# Fitting a minibinder to a Parcubacteria phosphatase-domain protein

The surface covered by the binder consisted of an exposed strand and a neighboring helix, with nonpolar side chains between them and charged ones around the rim. It belonged to a tyrosine specific protein phosphatases domain-containing protein from the Parcubacteria group.

Target sequence: MDQHVRFKFNKINDQIYLGTNFCCQMHFDQSLLKKGITADISMESERLDQPRGVKAFLWLPTRDHTAPAMDKLMVGVKTIAEMLNQGLKVYIHCKNGHGRAPTMTAAYLIYSGLSVPVAISLIKKKRPEVHLEKVQLDRLKQFAKRNKKAE

Starting 66-residue minibinder: NVDDDDDLEVILSVPKDNFEKARRLLPVVISGVGGKVGDIEIEEEEEDDDDDSWLTLRLKRLNKKR

Computed backbone of the complex, before any changes:
């Protein structure tokens, strides 16, 4: 019996979840809503979903296998920070949840004070499927340098 | 010269019945974009579908100088 076709997502911390695009084709997934997750953040450029049922939707389209541009990372982390400040739980995704969405998640953790290695290690512990492209890792290192100066 | 991903495109959508709590997201999205005023195209539109109203903010910055 093959269990690998089920929608799988992972809890990164108390307010942040990470996974695939199985959440959001016509409406926001009920299992996510039952966990109190009401903000949807998509890094997927392949499809603009209509996540009916959420309180906020942010789309930051990024081509597969690329790194989000620096201003896209900045929009993302600032908006995530405000969503969390409002008490929302957020779901961050791309198509497969392996690269683009983990990159954005790591950027937020770095923005909140973690080092690049610690942020990535935390994410991979919670979602072992995560596999950042080299360009995504390099972008996070660049992001960390700029954001540490801005504190 | 553009070394990364092209044009910036951002969409933020919030339901209108949650607008009071969600309104702080709009200036946060705008502040994160950066750039000069003339480089950014901002469009707000309301989407109604039988009382399912959403406010959508769309931001674009086009690299047409190249």
């Amino acid at each position: 019996m093959d269990q690998h076709v089920r929608f799988k997502f992972n809890k990164i911390n108390d307010q942040i979840y990470l996974g695939t695009n199985f959440c959001c084709q016509m409406h926001f997934d009920q299992s996510l809503l039952k966990k109190g997750i009401t903000a949807d953040i998509s890094m997927e450029s392949e499809r603009l979903d209509q996540p009916r049922g959420v309180k906020a939707f942010l789309w930051l389209p990024t081509r597969d296998h690329t790194a989000p541009a620096m201003d896209k990372l900045m929009v993302g982390v600032k908006t995530i920070a405000e969503m969390l400040n409002q008490g929302l739980k957020v779901y961050i995704h791309c198509k497969n949840g392996h690269g683009r969405a983990p990159t954005m998640t790591a950027a937020y953790l770095i923005y909140s004070g973690l080092s690049v290695p610690v942020a990535i290690s935390l994410i991979k512990k919670k979602r072992p499927e995560v596999h950042l492209e080299k360009v995504q890792l390099d972008r996070l290192k660049q992001f960390a340098k700029r954001n540490k100066k801005a504190e | 010269n553009v070394d990364d991903d092209d044009d910036l495109e951002v969409i933020l959508s919030v339901p209108k019945d949650n607008f009071e709590k969600a309104r702080r997201l709009l200036p946060v999205v705008i502040s994160g974009v950066g750039g000069k005023v003339g480089d950014i195209e901002i469009e707000e539109e309301e989407e109604d579908d039988d009382d399912d109203s959403w406010l959508t903010l769309r931001l674009k910055r086009l690299n047409k100088k190249r």

All structures and binding effects described here were computed, not measured. Each round made its swaps in the working design, the best binder so far, and was compared with it.

## 1. Leu25Thr/Arg61His

Predicted affinity fell sharply. The binder's helical Leu25 had rested against target Glu82 and Met83, while its loop residue Arg61 formed a salt bridge with target Asp71. The variant could not be placed reliably. Lost nonpolar bulk or lost charge could have been responsible, and the starting design stayed.

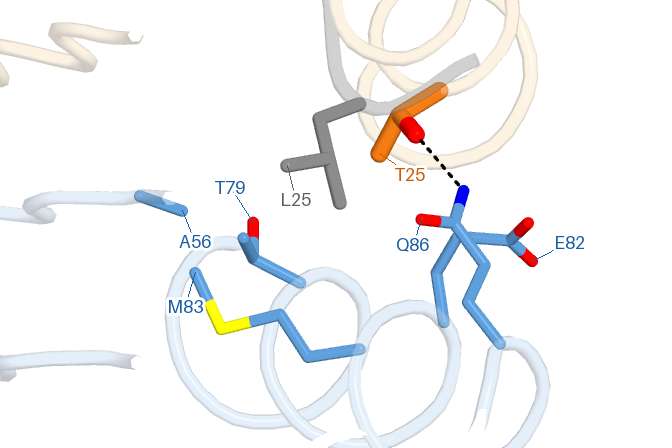
Leu25Thr near target Thr79, Glu82 and Met83, with the old side chain gray, the new one orange and target residues blue. Each close-up shows one of several predicted models, with close polar atoms joined by dashes; some don't hold up in repeat predictions, and the text doesn't count them.

## 2. Asp4Glu/Pro15Ile

This pair scored far below the working design and was dropped. Binder Asp4 had only grazed target Arg139, whereas Pro15, on the first strand, lay against target Lys55. No dependable complex emerged, leaving the cause unresolved.

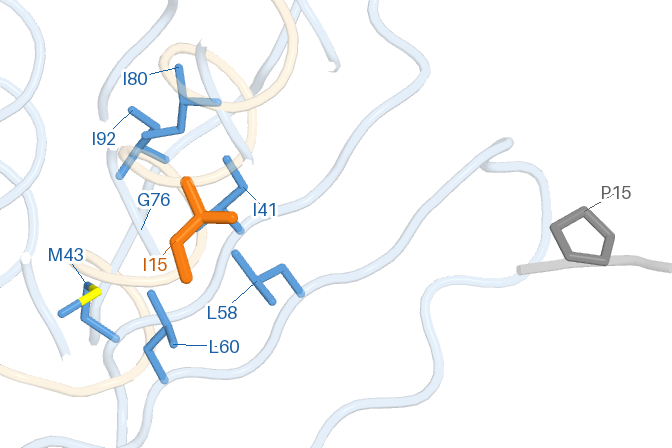
Pro15Ile, overlaid on the earlier pose, with target residues including Leu58, Leu60 and Ile80.

## 3. Asp5His/Ile11Val

Predicted affinity held steady, so neither swap was kept. Binder position 5 lost its salt bridge to target Lys72, suggesting that this link was dispensable. Valine at 11 preserved both the packing and the backbone hydrogen bond with target Trp59.

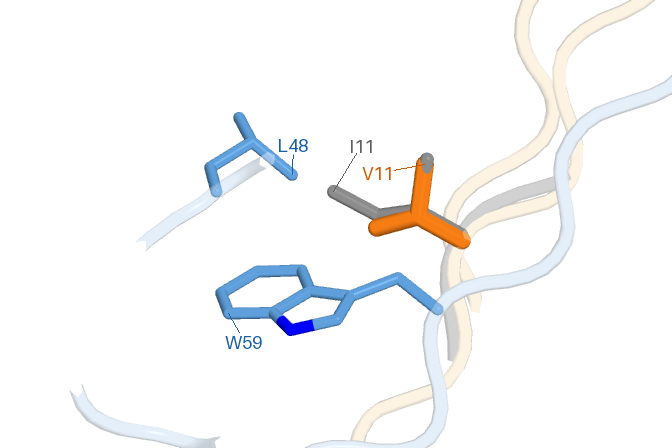
Ile11Val beside target Leu48 and Trp59.

## 4. Leu8Ile/Val28Glu

The calculation strongly disfavored these swaps, and they were discarded. Binder Leu8 had leaned on target Asp71 and Lys72, and Val28 on target Lys78 and Glu82. A new carboxylate near Glu82 might have been repelled, but the variant's position was too uncertain to tell.

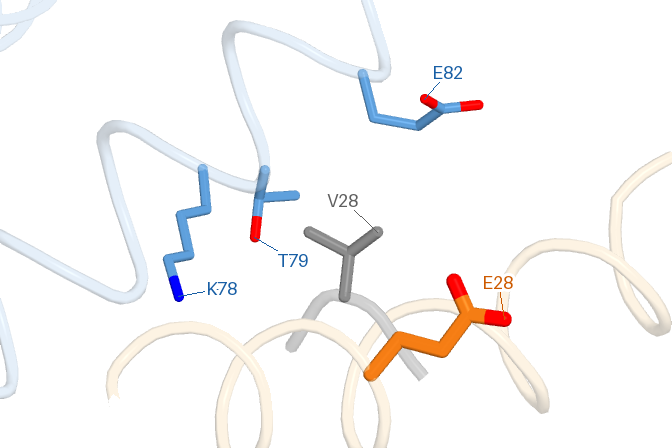
Val28Glu, overlaid on the earlier pose, near target Lys78, Thr79 and Glu82.

## 5. Leu12Val/Leu25Gln

Predicted affinity decreased steeply, and the working design stood. Binder Leu12 had met target Leu58, and Leu25 had covered target Glu82 and Met83. Shortening one leucine and making the other polar plausibly weakened the nonpolar center, though there was no trustworthy pose to inspect.

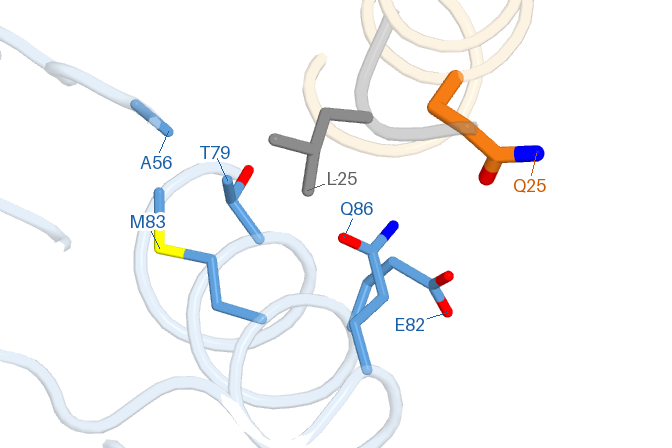
Leu25Gln, overlaid on the earlier pose, near target Thr79, Glu82 and Met83.

## 6. Lys21Glu/Ala22Pro

The variant scored level with the working design and was set aside. Binder position 21 kept its hydrogen bond to target Gln86 despite the charge reversal, consistent with a bond made through the backbone. Pro22 brushed target Gln86, as alanine had, and also Lys55.

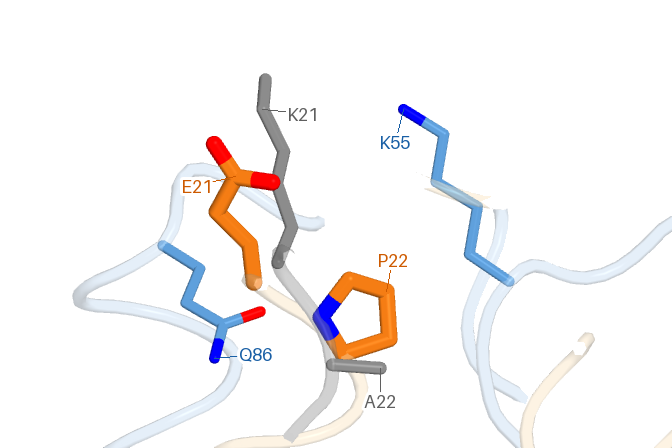
Lys21Glu and Ala22Pro with target Lys55 and Gln86.

## 7. Arg24Lys/Ser31Lys

These swaps were expected to reduce affinity and were not retained. Binder Arg24 had packed against target Glu82 and formed a salt bridge with it; lysine only skimmed Glu82 and Gln86. Position 31 still grazed target Lys78, and binder Val10 lost contact with target Val75. Arginine's broad guanidinium may have suited Glu82 better, although Lys31 also brought like charges together.

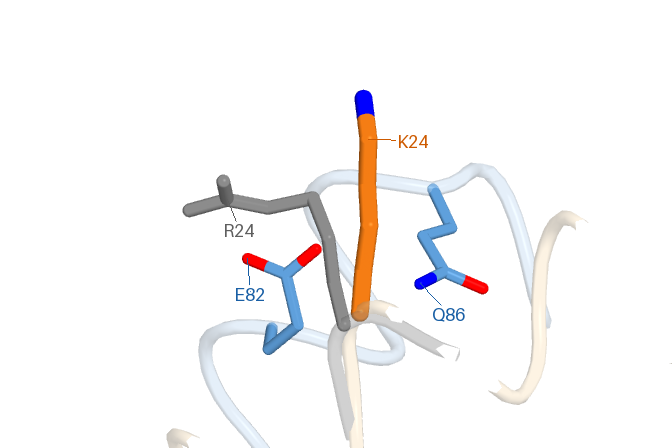
Arg24Lys near target Glu82 and Gln86.

## 8. Leu25Ile/Gly32Arg

Predicted affinity fell a long way, and the pair was rejected. Binder Gly32 had sat lightly against target Asp71, Met74, Val75 and Lys78, where arginine may have lacked room. Isoleucine also changed the branching that faced target Glu82 and Met83. Without a credible complex, the effects could not be separated.

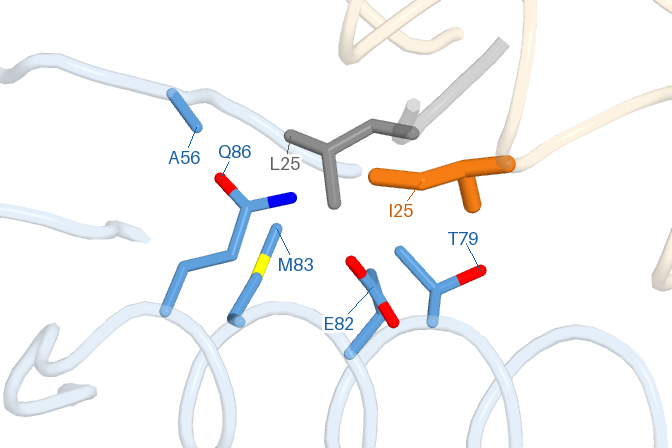
Leu25Ile near target Thr79, Glu82 and Met83.

## 9. Val14Leu/Ala22Pro

This combination scored far below the working design and went no further. Binder Val14 had touched target Ala56, and Ala22 had brushed target Gln86. The variant found no reliable placement. Because Pro22 had been tolerated in round 6, suspicion fell mainly on the larger leucine, or on the two together.

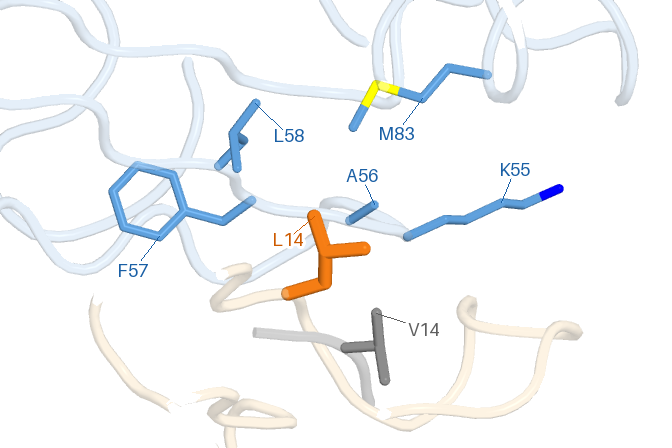
Val14Leu, overlaid on the earlier pose, near target Ala56, Leu58 and Met83.

## 10. Ile11Met/Val28His

The calculation was indifferent to this pair, so the starting design remained. Binder Met11 kept the contacts with target Trp59 and also reached Leu48 and Phe57. His28 lay on target Lys78 and Glu82, as valine had. Touching more residues brought no evident predicted gain.

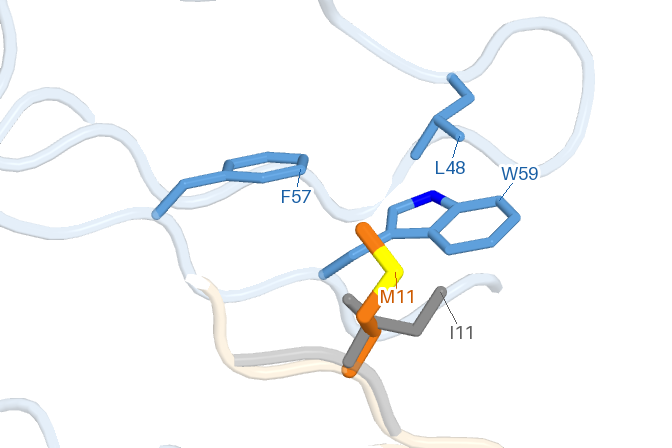
Ile11Met with target Leu48, Phe57 and Trp59.

## 11. Pro27Asn/Val29Ala

Predicted affinity rose sharply, and this became the working design. Binder position 27 made no lasting target contact before or after. Val29 had pressed on target Thr79, whereas alanine only grazed Val75 and Thr79. Meanwhile, binder Leu12 gained packing on target Thr79, binder Lys21 and Leu25 gained it on target Gln86, and binder Val14 left target Ala56.

The smaller side chain may have let the helix settle, and removing proline may have steadied it by restoring a backbone hydrogen-bond donor. Neither swap was tested alone.

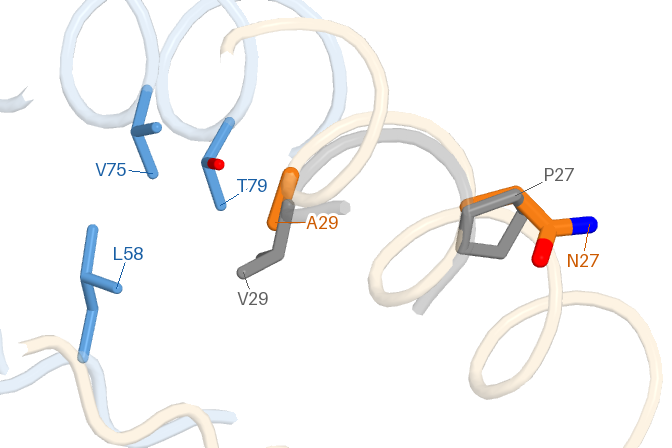
Val29Ala and Pro27Asn with target Leu58, Val75 and Thr79.

## 12. Val33Ala/Gly34Asp

Predicted affinity was essentially unchanged, and these swaps were left behind. Binder position 33 still brushed target Val75, while 34 lost its faint contact with target Asp71. Two other working-design contacts disappeared at no clear cost: binder Ser31's backbone hydrogen bond to target Lys78, and binder Leu59's packing on target Val75.

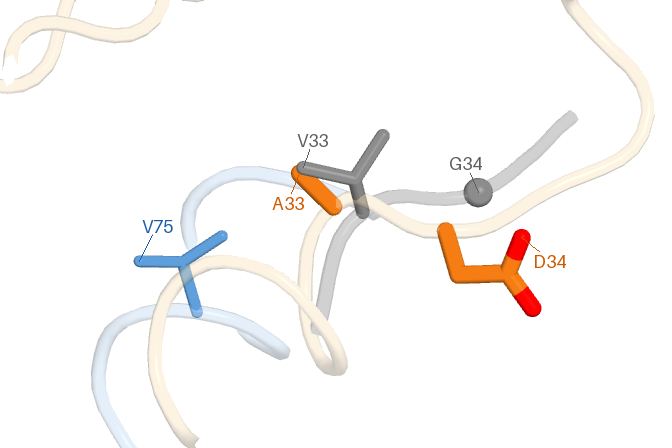
Val33Ala and Gly34Asp with target Val75.

## 13. Leu12Tyr/Gly32Phe

The pair was heavily disfavored by the calculation and was abandoned. Binder Leu12 had fitted against target Leu58 and Thr79, and Gly32 lay close to the target helix around Val75. Aromatic rings probably crowded one or both sites, though no convincing pose was available to confirm it.

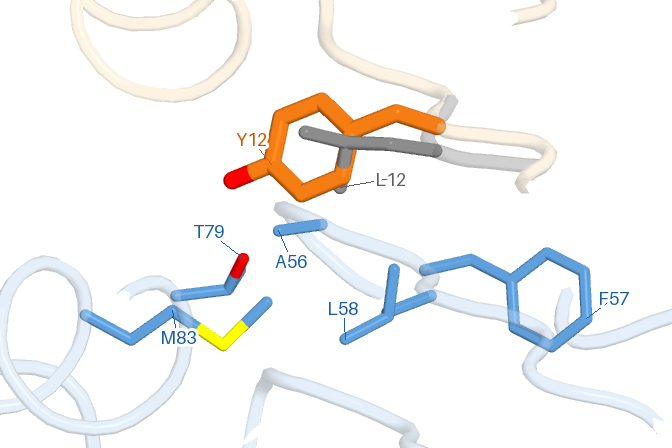
Leu12Tyr near target Leu58, Thr79 and Met83.

## 14. Pro15Asp/Leu25Met

Predicted affinity increased, and both swaps joined the working design. Binder Asp15 kept the packing on target Lys55 and added a backbone-to-backbone hydrogen bond with it. Unlike proline, aspartate has an amide hydrogen to donate, which plausibly extended the strand pairing. Binder Trp54 also gained contact with Lys55.

Flexible, nonpolar Met25 still covered target Glu82 and Met83 but no longer packed on Gln86. Either swap, or both, could have supplied the gain.

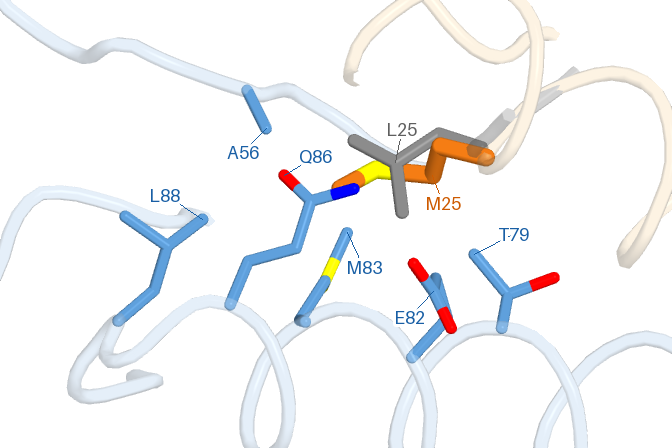
Leu25Met near target Thr79, Glu82, Met83 and Gln86.

## 15. Val2Leu/Arg61Lys

This variant scored about the same as the working design, which stayed in place. Binder position 2 had no persistent target contact with either side chain. Lys61 gave up the salt bridge to target Asp71, suggesting that the bridge mattered little and, in hindsight, pointing toward Leu25Thr in round 1.

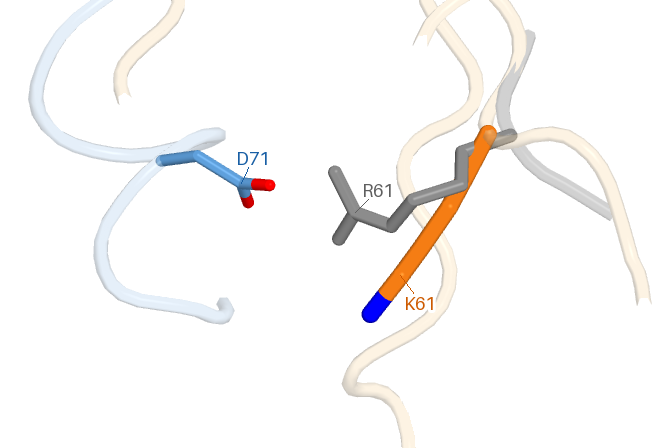
Arg61Lys with target Asp71.

## 16. Met25Lys/Ser31Lys

Predicted affinity decreased greatly, and neither swap was adopted. Binder Lys25 lost target Met83 and scarcely reached Glu82, while position 31 lost its backbone hydrogen bond to target Lys78. The binder shifted: its Val14 met target Ala56 and its Phe19 met target Ala56 and Leu88, but its Glu9 left target Pro61 and its Lys21 left target Gln86. A charge probably suited the Met83 patch poorly, although Ser31Lys had also featured in round 7's loss.

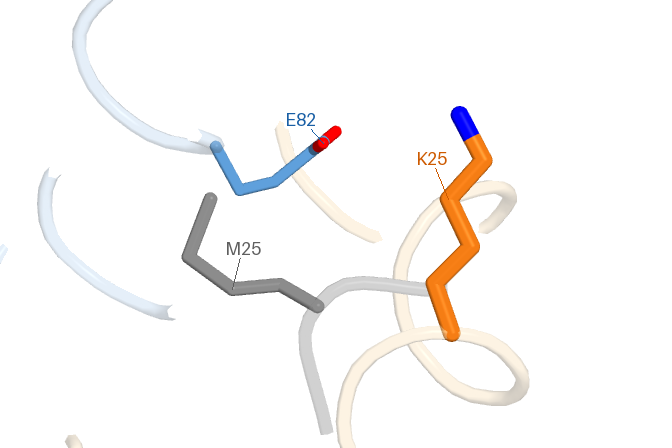
Met25Lys near target Glu82, with the old binder overlaid on the new pose.

## What this target wanted

The best design came from round 14 and carried Pro15Asp/Leu25Met/Pro27Asn/Val29Ala. It scored far above the start, with a confidently predicted interface.

Final sequence: NVDDDDDLEVILSVDKDNFEKARRMLNVAISGVGGKVGDIEIEEEEEDDDDDSWLTLRLKRLNKKR

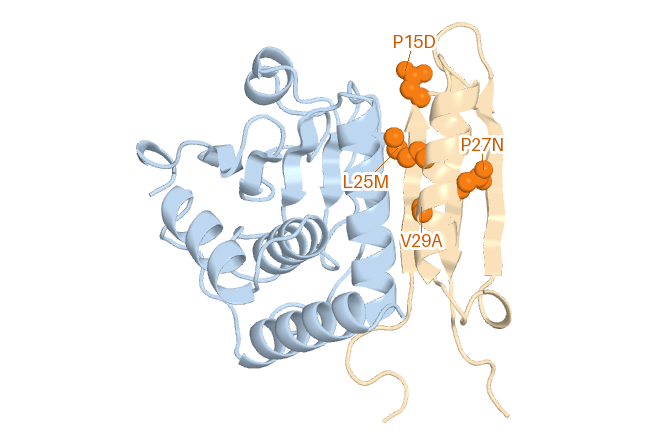
The final complex, with the target pale blue, the binder pale orange and side chains that differ from the start as orange spheres.

The predictions favored a binder strand whose positions 11, 13 and 15 made backbone hydrogen bonds to target Trp59, Phe57 and Lys55. Isoleucine, valine and methionine all served at 11. Medium aliphatic side chains covered the center, with binder Val10 on target Leu60 and Val75, and binder Leu12 on target Leu58 and Thr79.

On the binder helix, the calculations favored methionine or leucine at 25 against target Met83, arginine at 24 facing target Glu82, and alanine at 29 together with asparagine at 27. Rim salt bridges from binder positions 5 and 61 appeared optional.

Disfavored variants carried polar or beta-branched residues at 25, smaller or aromatic ones at 12, leucine at 14, glutamate at 28, lysine at 31, or bulk in place of Gly32. Since every swap came with a partner, these remained likely hazards rather than isolated causes.